# Designing a minibinder against a blue copper domain protein

The target is a blue (type 1) copper domain-containing protein from Alphaproteobacteria, possibly a single domain of it.

Target sequence: MVGEVKVDGGKRLKNLVVYLEPADAKTAAAVKHQRVTQKGRRFNPRISVIVAGGNVTYVNDEDQEIDHNVYSLSKTRKFDIGLASKGSKHTVEFTKPGVVKYYCSVHKNMDGIVVVVPSPYFAVLDKPGEFKLDGVPAGAWRLSAAITHRRYKAKPVALSITGEQPASVELRISRKRRKR

Starting binder: QEVKIKEIDVYKDGDAYWLYVETSNGIRQSRVEKDEFDLDEIYENFEEGFGRELVKKIAKLIIKAIKKLER

In silico complex, binder last:
């Protein structure tokens, strides 16, 4: 299928993850494993996408004896792997869809993001615009987006996939109303 | 065993802030877009790690630091 993301007010949101969610309860797609390295006092890659039920293995891949840490205070997945020395590996499981921001507790300016999606049918957009999702099985789906900016939300779109896909679908993202 | 706040710092990174809370157990940090920042955002980013009363103190200090940074 194809579509386009439009953001109300023209905000240039980055690192958008558009995804399909089954409208009916279905068995999750295959579990996905991701590897994130800590090297150069950075998480590499900075953004990862996994399917719910998957995991991330964090590897301290520094060339020198530099300790790191990985922790998250995100409601989606709170964790702390403790102090991680050069060459150590720590695996974290992610079962709940959502955006998980994580950081190092040893070094400043060291952050990463795991986006947990409910199905393997997703695309990462650097900015709002056109997207394509290939290989989507026929059925009832709901198109949405994971957005790292907490003040924006997608309006989900119900759609049906019938094999051959025709028209572009629009996904609108808007700023949340301010609470009073 | 109680986590203690040693220092709070904020600096600009383009259209974002880096928020730093130095504790007895290391750095706790968050990167927030300037236009997503408010009091509720601070609670959502830090409350789980520190509890509500300590986060109230952290929030006041962060807001003061941002005001000084933006003068």
């Amino acid at each position: 299928m194809v579509g386009e993301v439009k953001v109300d007010g023209g905000k240039r949101l980055k690192n958008l993850v558009v995804y399909l969610e089954p409208a009916d309860a279905k068995t999750a797609a295959a579990v996905k494993h991701q590897r994130v390295t800590q090297k150069g006092r950075r998480f590499n890659p900075r953004i990862s996408v996994i399917v719910a039920g998957g995991n991330v293995t964090y590897v301290n891949d520094e060339d020198q004896e530099i300790d790191h840490n990985v922790y998250s205070l995100s409601k989606t997945r709170k964790f702390d792997i403790g102090l991680a020395s050069k060459g150590s590996k720590h695996t974290v499981e992610f079962t709940k869809p959502g955006v998980v921001k994580y950081y190092c507790s040893v070094h400043k300016n060291m952050d990463g993001i795991v986006v947990v999606v409910p199905s393997p049918y997703f695309a990462v957009l650097d900015k709002p615009g056109e997207f394509k999702l290939d290989g989507v099985p026929a059925g009832a789906w709901r198109l949405s987006a994971a957005i790292t900016h907490r003040r924006y939300k997608a309006k989900p779109v119900a759609l049906s996939i019938t094999g051959e896909q025709p028209a572009s679908v629009e996904l609108r993202i808007s700023r949340k109303r301010r609470k009073r | 065993q109680e986590v203690k706040i040693k220092e709070i710092d904020v600096y600009k990174d383009g259209d974002a802030y880096w928020l730093y809370v130095e504790t007895s157990n290391g750095i706790r940090q968050s990167r927030v877009e300037k236009d997503e920042f408010d009091l509720d955002e601070i609670y959502e980013n830090f409350e789980e790690g520190f509890g509500r009363e300590l986060v109230k103190k952290i929030a006041k200090l962060i807001i003061k630091a941002i005001k000084k940074l933006e003068r």

The structures here were computed, and every effect on binding comes from calculation rather than experiment.

## The binder's third strand and neighbouring loops

Trial 1 combined Y20H, I27S and R28H. In the starting design, the first parent, Tyr20 lay against the target's Lys108 and hydrogen-bonded to Asn109. The binder's Ile27 paired backbones with the target's Ser105 and touched His107 and Lys108, while binder Arg28 rested on target Tyr71. The set was a predicted loss for binding. His28 gained a hydrogen bond to Tyr71, but the bonds from positions 20 and 27 disappeared, which may have outweighed it.

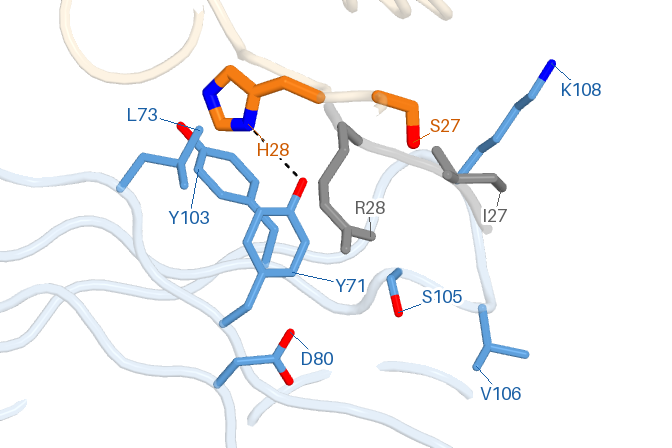
R28H and I27S near the target's Tyr71, Ser105 and Lys108, with old side chains gray, new ones orange and target residues blue. Only one of the repeated predictions is pictured each time, with dashes for its possible hydrogen bonds; only those that persist from model to model count as bonds in the text.

Trial 2 made G26N, E33Q and E36S. Gly26 grazed the target's Ser105, and both glutamates touched its His149, with Glu36 also hydrogen-bonding to Arg150 and Arg151. Under these changes, the predicted interface became much weaker. No reliable binding pose emerged, so contacts could not explain the result, though removing acids beside a basic surface may have contributed.

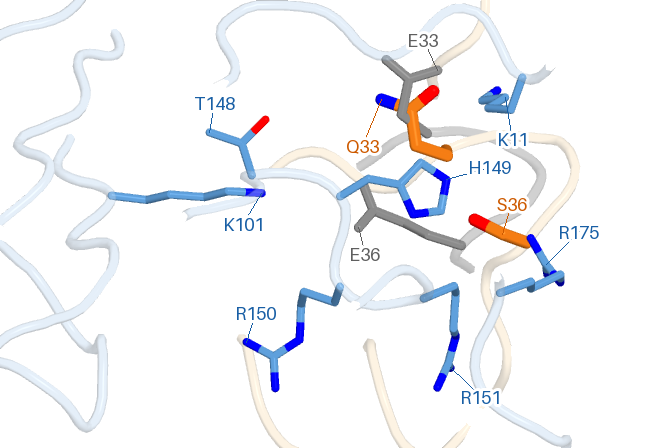
E36S and E33Q, laid onto the parent's pose, near the target's His149, Arg150 and Arg151.

Trial 3 tried Q29S, R31Q and E36K. Gln29 hydrogen-bonded to the target's Tyr71 and to the backbone of Cys104, His107 and Asn109. Arg31 bonded through its backbone to the target's Tyr103, and Glu36 lay by His149. In a word, the prediction was worse. The variant could not be placed confidently. Serine probably lacked glutamine's reach, and lysine brought positive charge toward the target's arginines.

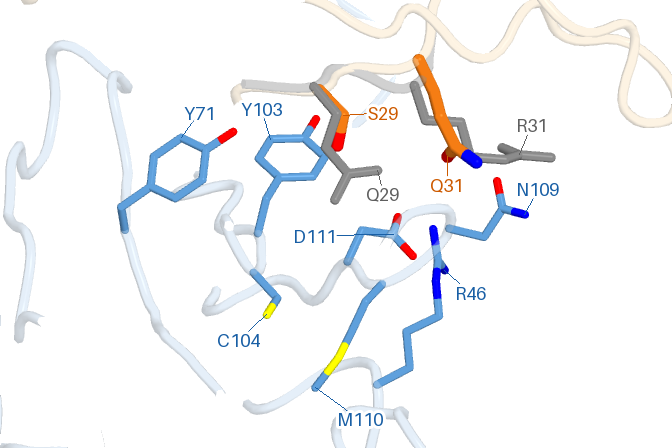
Q29S and R31Q, laid onto the parent's pose, near the target's Arg46, Tyr71, Tyr103 and Cys104.

## The sheet facing Tyr103, Lys108 and Asp111

Trial 4 paired W18Y with N45E. Trp18, on the second strand, lay against the target's Tyr103, Asn109 and Asp111, while Asn45, on the first helix, only brushed Leu73 and Arg150. Against the target, this variant was predicted to outperform the parent, and it became the new parent. Tyr18 hydrogen-bonded to Asp111, and Glu45 formed salt bridges with the target's Lys101 and Arg150. The pose also shifted, pairing the binder's Glu7 with Lys108 and its Asp13 with Arg42. Both new side chains plausibly helped by finding polar partners.

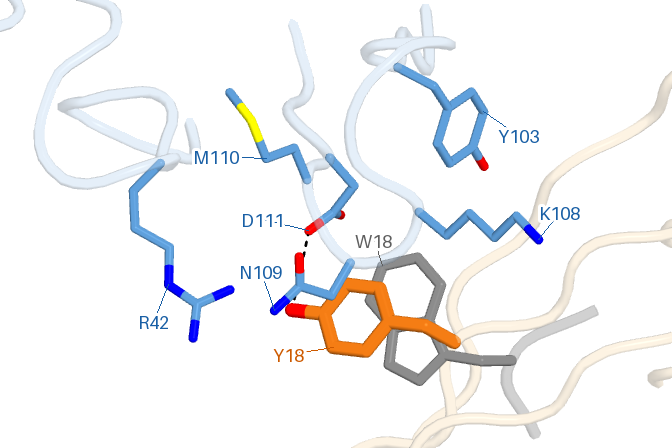
W18Y beside the target's Tyr103, Asn109 and Asp111.

Trial 5 made Y18F, R31E and E44S. Tyr18 bonded to the target's Asp111, as did Arg31 through a salt bridge, and Glu44 paired with the target's Arg151. The variant's predicted grip was far looser than before, and its pose was uncertain. Phenylalanine lacks the bonding hydroxyl, Glu31 would face a like charge in Asp111, and serine cannot form a salt bridge, so any of them could have hurt.

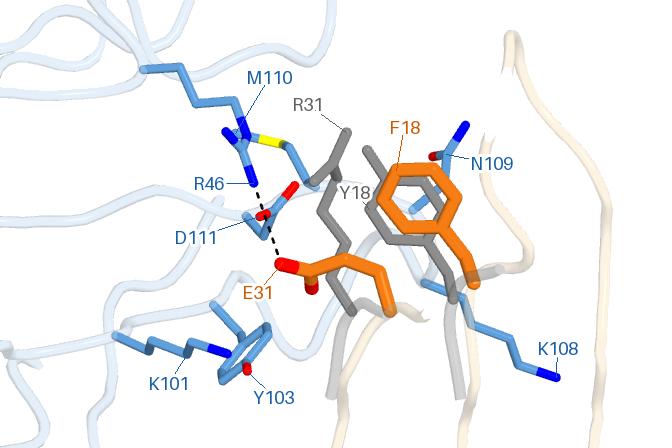
R31E and Y18F near the target's Arg46, Asn109 and Asp111.

Trial 6 combined Q29D and E36R. Gln29 now sat against the target's Tyr71 and Tyr103, hydrogen-bonding to both and to the Cys104 backbone. Glu36 touched the target's Lys11 and His149. The pair was a large predicted loss, with no dependable pose. Aspartate cannot donate a side-chain hydrogen bond as glutamine does, and Arg36 may have been repelled by Lys11.

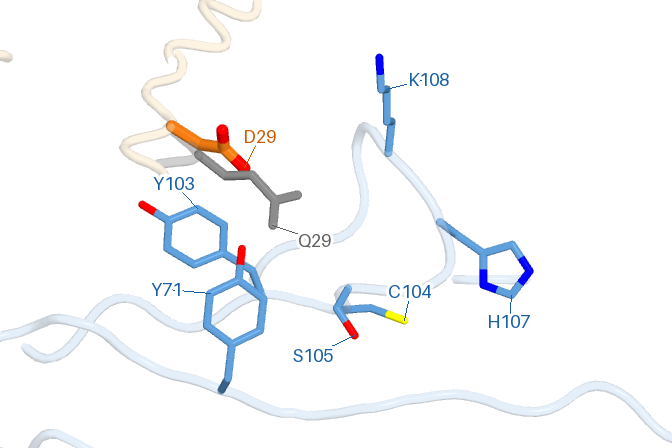
Q29D among the target's Tyr71, Tyr103 and Cys104.

Trial 7 tried D9H, Y11W and Q29A. On the first strand, Asp9 formed a salt bridge with the target's Lys108 and Tyr11 leaned on it, while Gln29 held the site between the target's tyrosines. With these changes, the computed interface became much weaker. The pose was unresolved, but losing both an acid and Gln29's amide is a reasonable explanation.

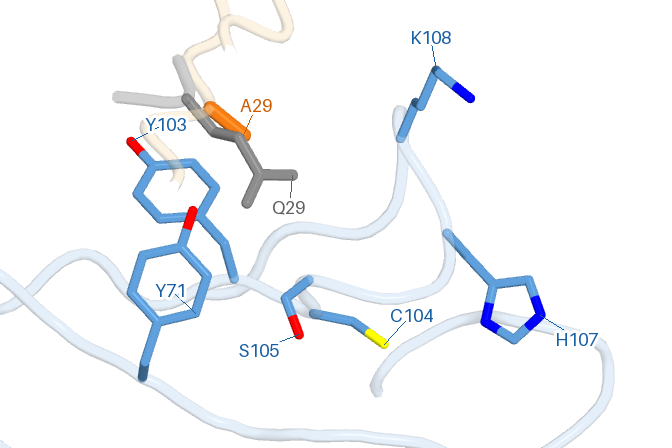
Q29A near the target's Tyr71, Tyr103 and Cys104.

Trial 8 made I27V and Q29E. Ile27 only skimmed the target's Tyr71 and Leu73, whereas Gln29 bonded to Tyr71, Tyr103 and Cys104. Summed up, the prediction was far worse. Val27 made the same faint contacts. Glu29 kept the tyrosine bonds but lost Cys104, and the binder's Tyr18 lost its bond to Asp111. Glutamate has nearly glutamine's shape, which suggests that this site needs a neutral amide able to donate a hydrogen bond.

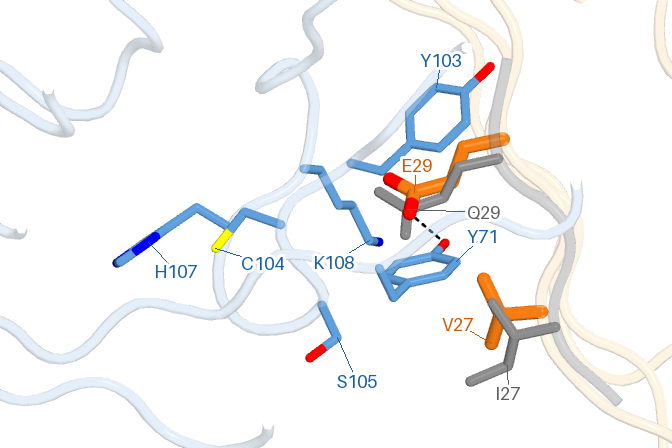
Q29E and I27V near the target's Tyr71, Tyr103 and Cys104.

Trial 9 combined E7D and R31S. Glu7 paired with the target's Lys108, and Arg31 paired with Asp111 despite lying near the target's like-charged Arg46. The variant was predicted to perform worse than the parent. Asp7 scarcely reached Lys108, and Ser31 kept only a hydrogen bond to Asp111. Any relief from Arg46 apparently did not repay the lost salt bridges.

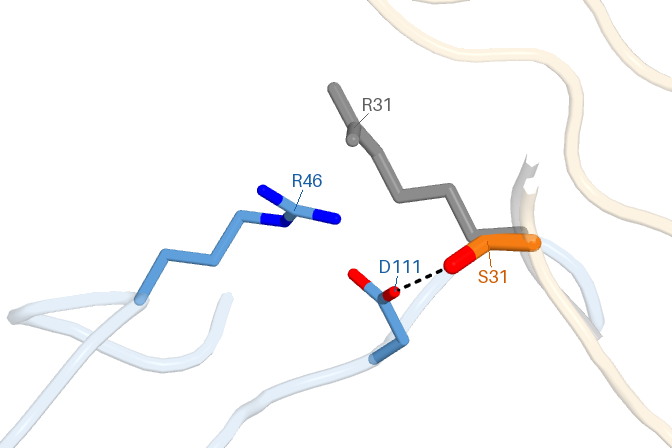
R31S beside the target's Arg46 and Asp111.

## The loop and first helix on the basic surface

Trial 10 made D13N and D38E. Asp13 formed a salt bridge with the target's Arg42, and Asp38, in the loop before the helix, formed one with Arg175. The modelled grip was looser than before. Asn13 hardly met Arg42, while Glu38 switched to the target's Arg178 and nearby charge pairs rearranged. Neutralizing position 13 was the simplest explanation, though the rearrangement could also have mattered.

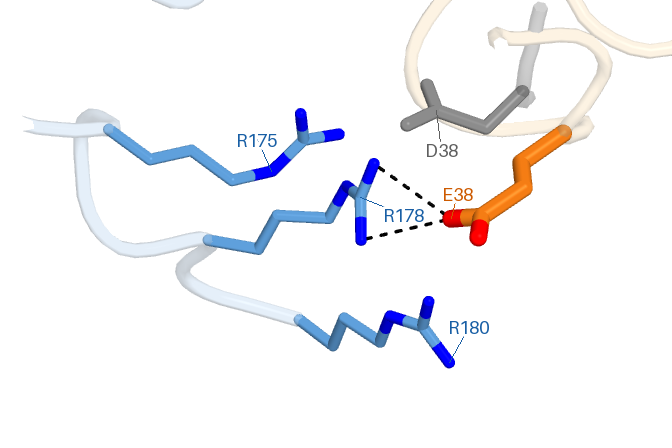
D38E near the target's Arg175, Arg178 and Arg180.

Trial 11 tried E36F, E41L and E44D. Glu36 touched the target's Lys11 and His149, Glu41 touched His149, and Glu44 lay along Arg150 and paired with Arg151. The set was a predicted gain for binding and was carried forward. Phe36 spread across the target's Lys11, Arg12, Leu13 and His149, Leu41 reached His149 and Arg151, and Asp44 kept the salt bridge. Lysine and arginine have long nonpolar stems, so this charged patch probably rewarded hydrophobic packing too.

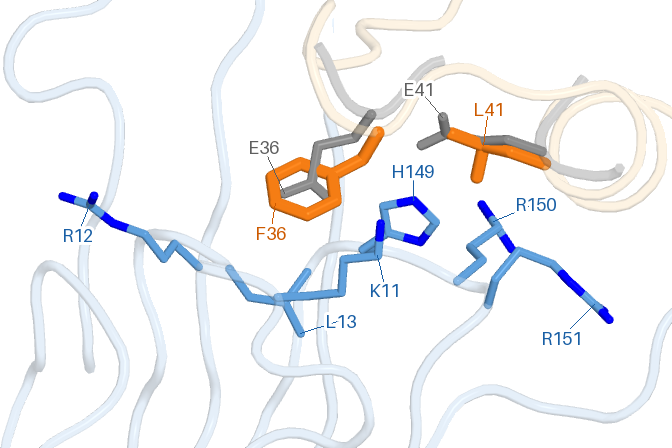
E36F and E41L against the target's Lys11, Leu13, His149 and Arg151.

Trial 12 combined Y11F, Q29N and E45I. Tyr11 rested on the target's Lys108, Gln29 bonded to Tyr71, Tyr103 and Cys104, and Glu45 bridged Lys101 and Arg150. Under these changes, the interface was predicted to weaken. Phe11 still met Lys108, but Asn29 no longer bonded to Cys104 or Tyr103, and Ile45 made no salt bridges. The shorter amide and the missing acid were both likely costs.

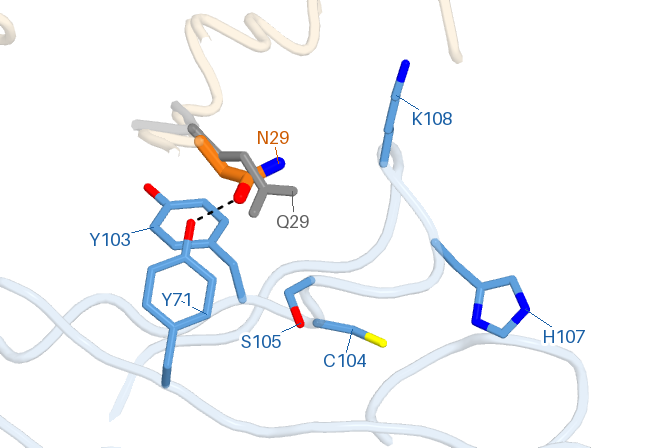
Q29N beside the target's Tyr71, Tyr103 and Cys104.

Trial 13 made V10L, F36E and E45V. Val10 had no lasting target contact, Phe36 covered the patch around the target's Leu13, and Glu45 paired with Lys101 and Arg150. The predicted verdict was worse. Leu10 stayed clear of the target, Glu36 touched only His149, and Val45 merely lay against Arg150. This fitted a preference for a ring at 36 and an acid at 45, without separating the two.

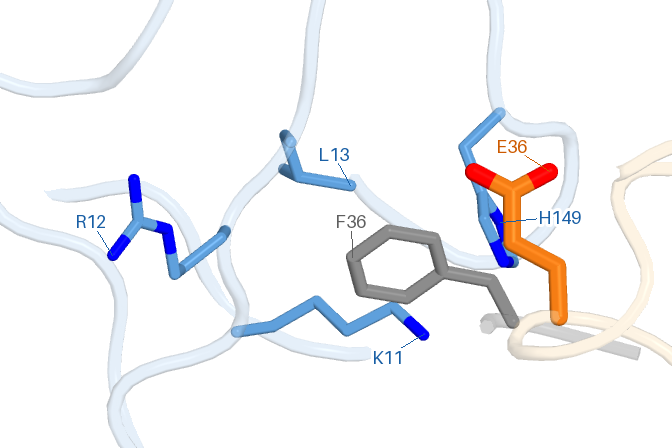
F36E near the target's Lys11, Arg12, Leu13 and His149.

Trial 14 paired D9E with E48D. Asp9 formed a salt bridge with the target's Lys108, and Glu48 formed one with Lys75. This variant was predicted to do better than the parent and replaced it. Both bridges survived. Elsewhere, the binder's Phe36 reached the target's Tyr152 and its Asp44 reached Lys179, while its Glu7 released Lys108. The changed residues' own contacts did not explain the gain, so a subtle repositioning may have been responsible.

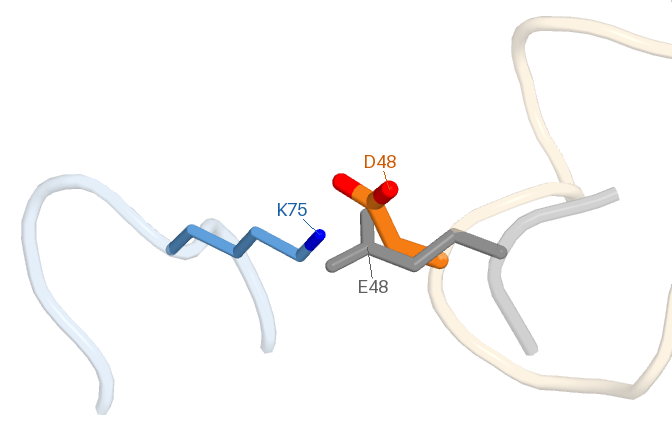
E48D beside the target's Lys75.

## The sheet and helices together

Trial 15 made Y18W and S30A. Tyr18 touched the target's Asn109 and hydrogen-bonded to Asp111, while Ser30 just grazed Tyr103. The predicted grip was far looser than before. Trp18 touched more of the target, including Tyr103 and Met110, but made no bond to Asp111, and the binder's Asp13 lost Arg42 and Asn109. Since Ala30's contact was unchanged, the bulkier ring was the likelier cause.

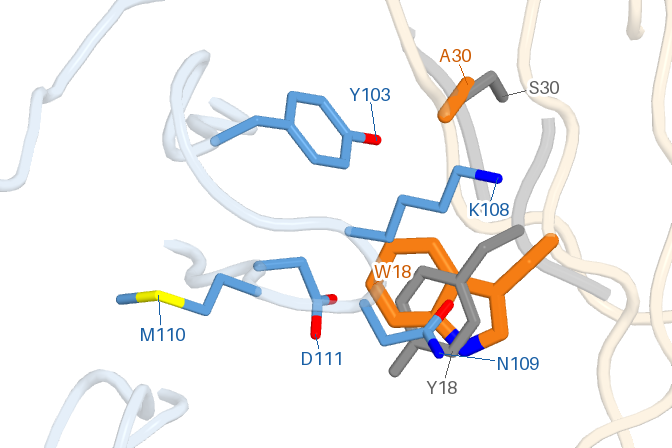
Y18W and S30A near the target's Tyr103, Asn109, Met110 and Asp111.

Trial 16 tried Q29A, D48W and R52Y. Gln29 bonded to the target's Tyr71, Tyr103 and Cys104, Asp48 paired with Lys75, and Arg52, on the second helix, bonded to the backbone of the target's Arg180. The set was a large predicted loss. Ala29 only touched Tyr103, Trp48 found no steady partner, and Tyr52 barely met Arg180. Each position gave up polar bonds, so the cost was probably shared.

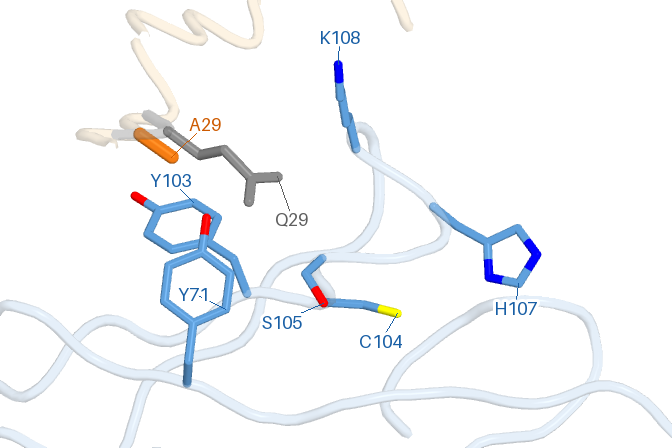
Q29A among the target's Tyr71, Tyr103 and Cys104.

Trial 17 combined Y20H, E33D and L39F. Tyr20 lay against the target's Lys108, Glu33 brushed Lys14, and Leu39 had no stable target contact. Under these changes, the predicted interface became stronger, and they were kept. His20 added a hydrogen bond to the Lys108 backbone, Asp33 remained peripheral, and Phe39 stayed off the target. The binder's Asp35 and Asp40 gained salt bridges with Lys14 and Arg151, respectively. His20 may have helped, but it made no such bond in trial 1, so its value probably depended on the pose and accompanying changes.

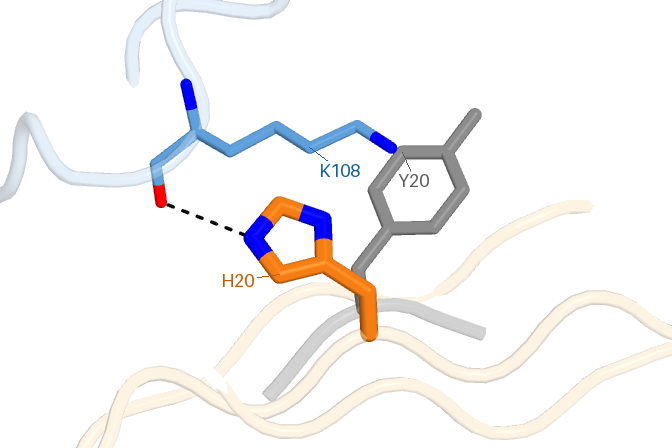
Y20H beside the target's Lys108.

## The whole interface

The trial 17 variant was the best overall, with a confidently modelled interface and far better predicted binding than the start. It carried D9E, W18Y, Y20H, E33D, E36F, L39F, E41L, E44D, N45E and E48D.

Final binder: QEVKIKEIEVYKDGDAYYLHVETSNGIRQSRVDKDFFDFDLIYDEFEDGFGRELVKKIAKLIIKAIKKLER

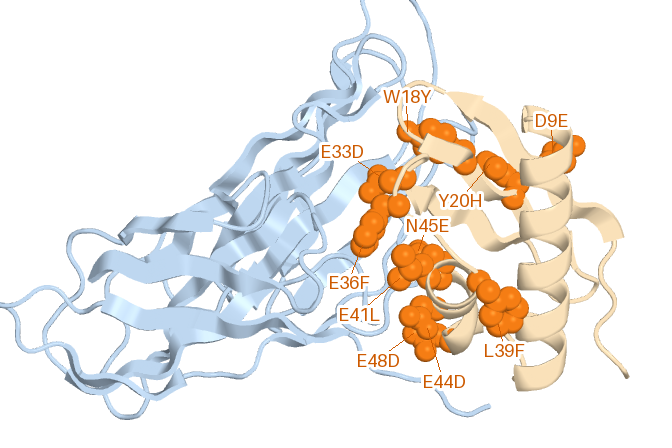
The final complex, with the target pale blue, the binder pale orange and side chains that differ from the start as orange spheres.

On the binder's sheet, the predictions favor glutamine at 29, lying against the target's Tyr71 and Tyr103 and bonding to the Cys104 backbone. Every variant that replaced it fared worse, although none changed it alone. They also favor Tyr18 and Arg31 as partners for the target's Asp111, an acid at 13 for Arg42, and Glu9, Tyr11 and His20 around Lys108.

Along the loop and helix, they favor hydrophobic Phe36 and Leu41 around the target's His149, surrounded by acids at binder positions 35, 38, 40, 44, 45, 47 and 48 that meet the target's lysines and arginines.

The predictions argue against shortening or charging Gln29, placing tryptophan at 18, replacing Arg31, putting a positive charge at 36, or removing the acids at 13 and 45. Because changes always came in groups, each preference remains an inference.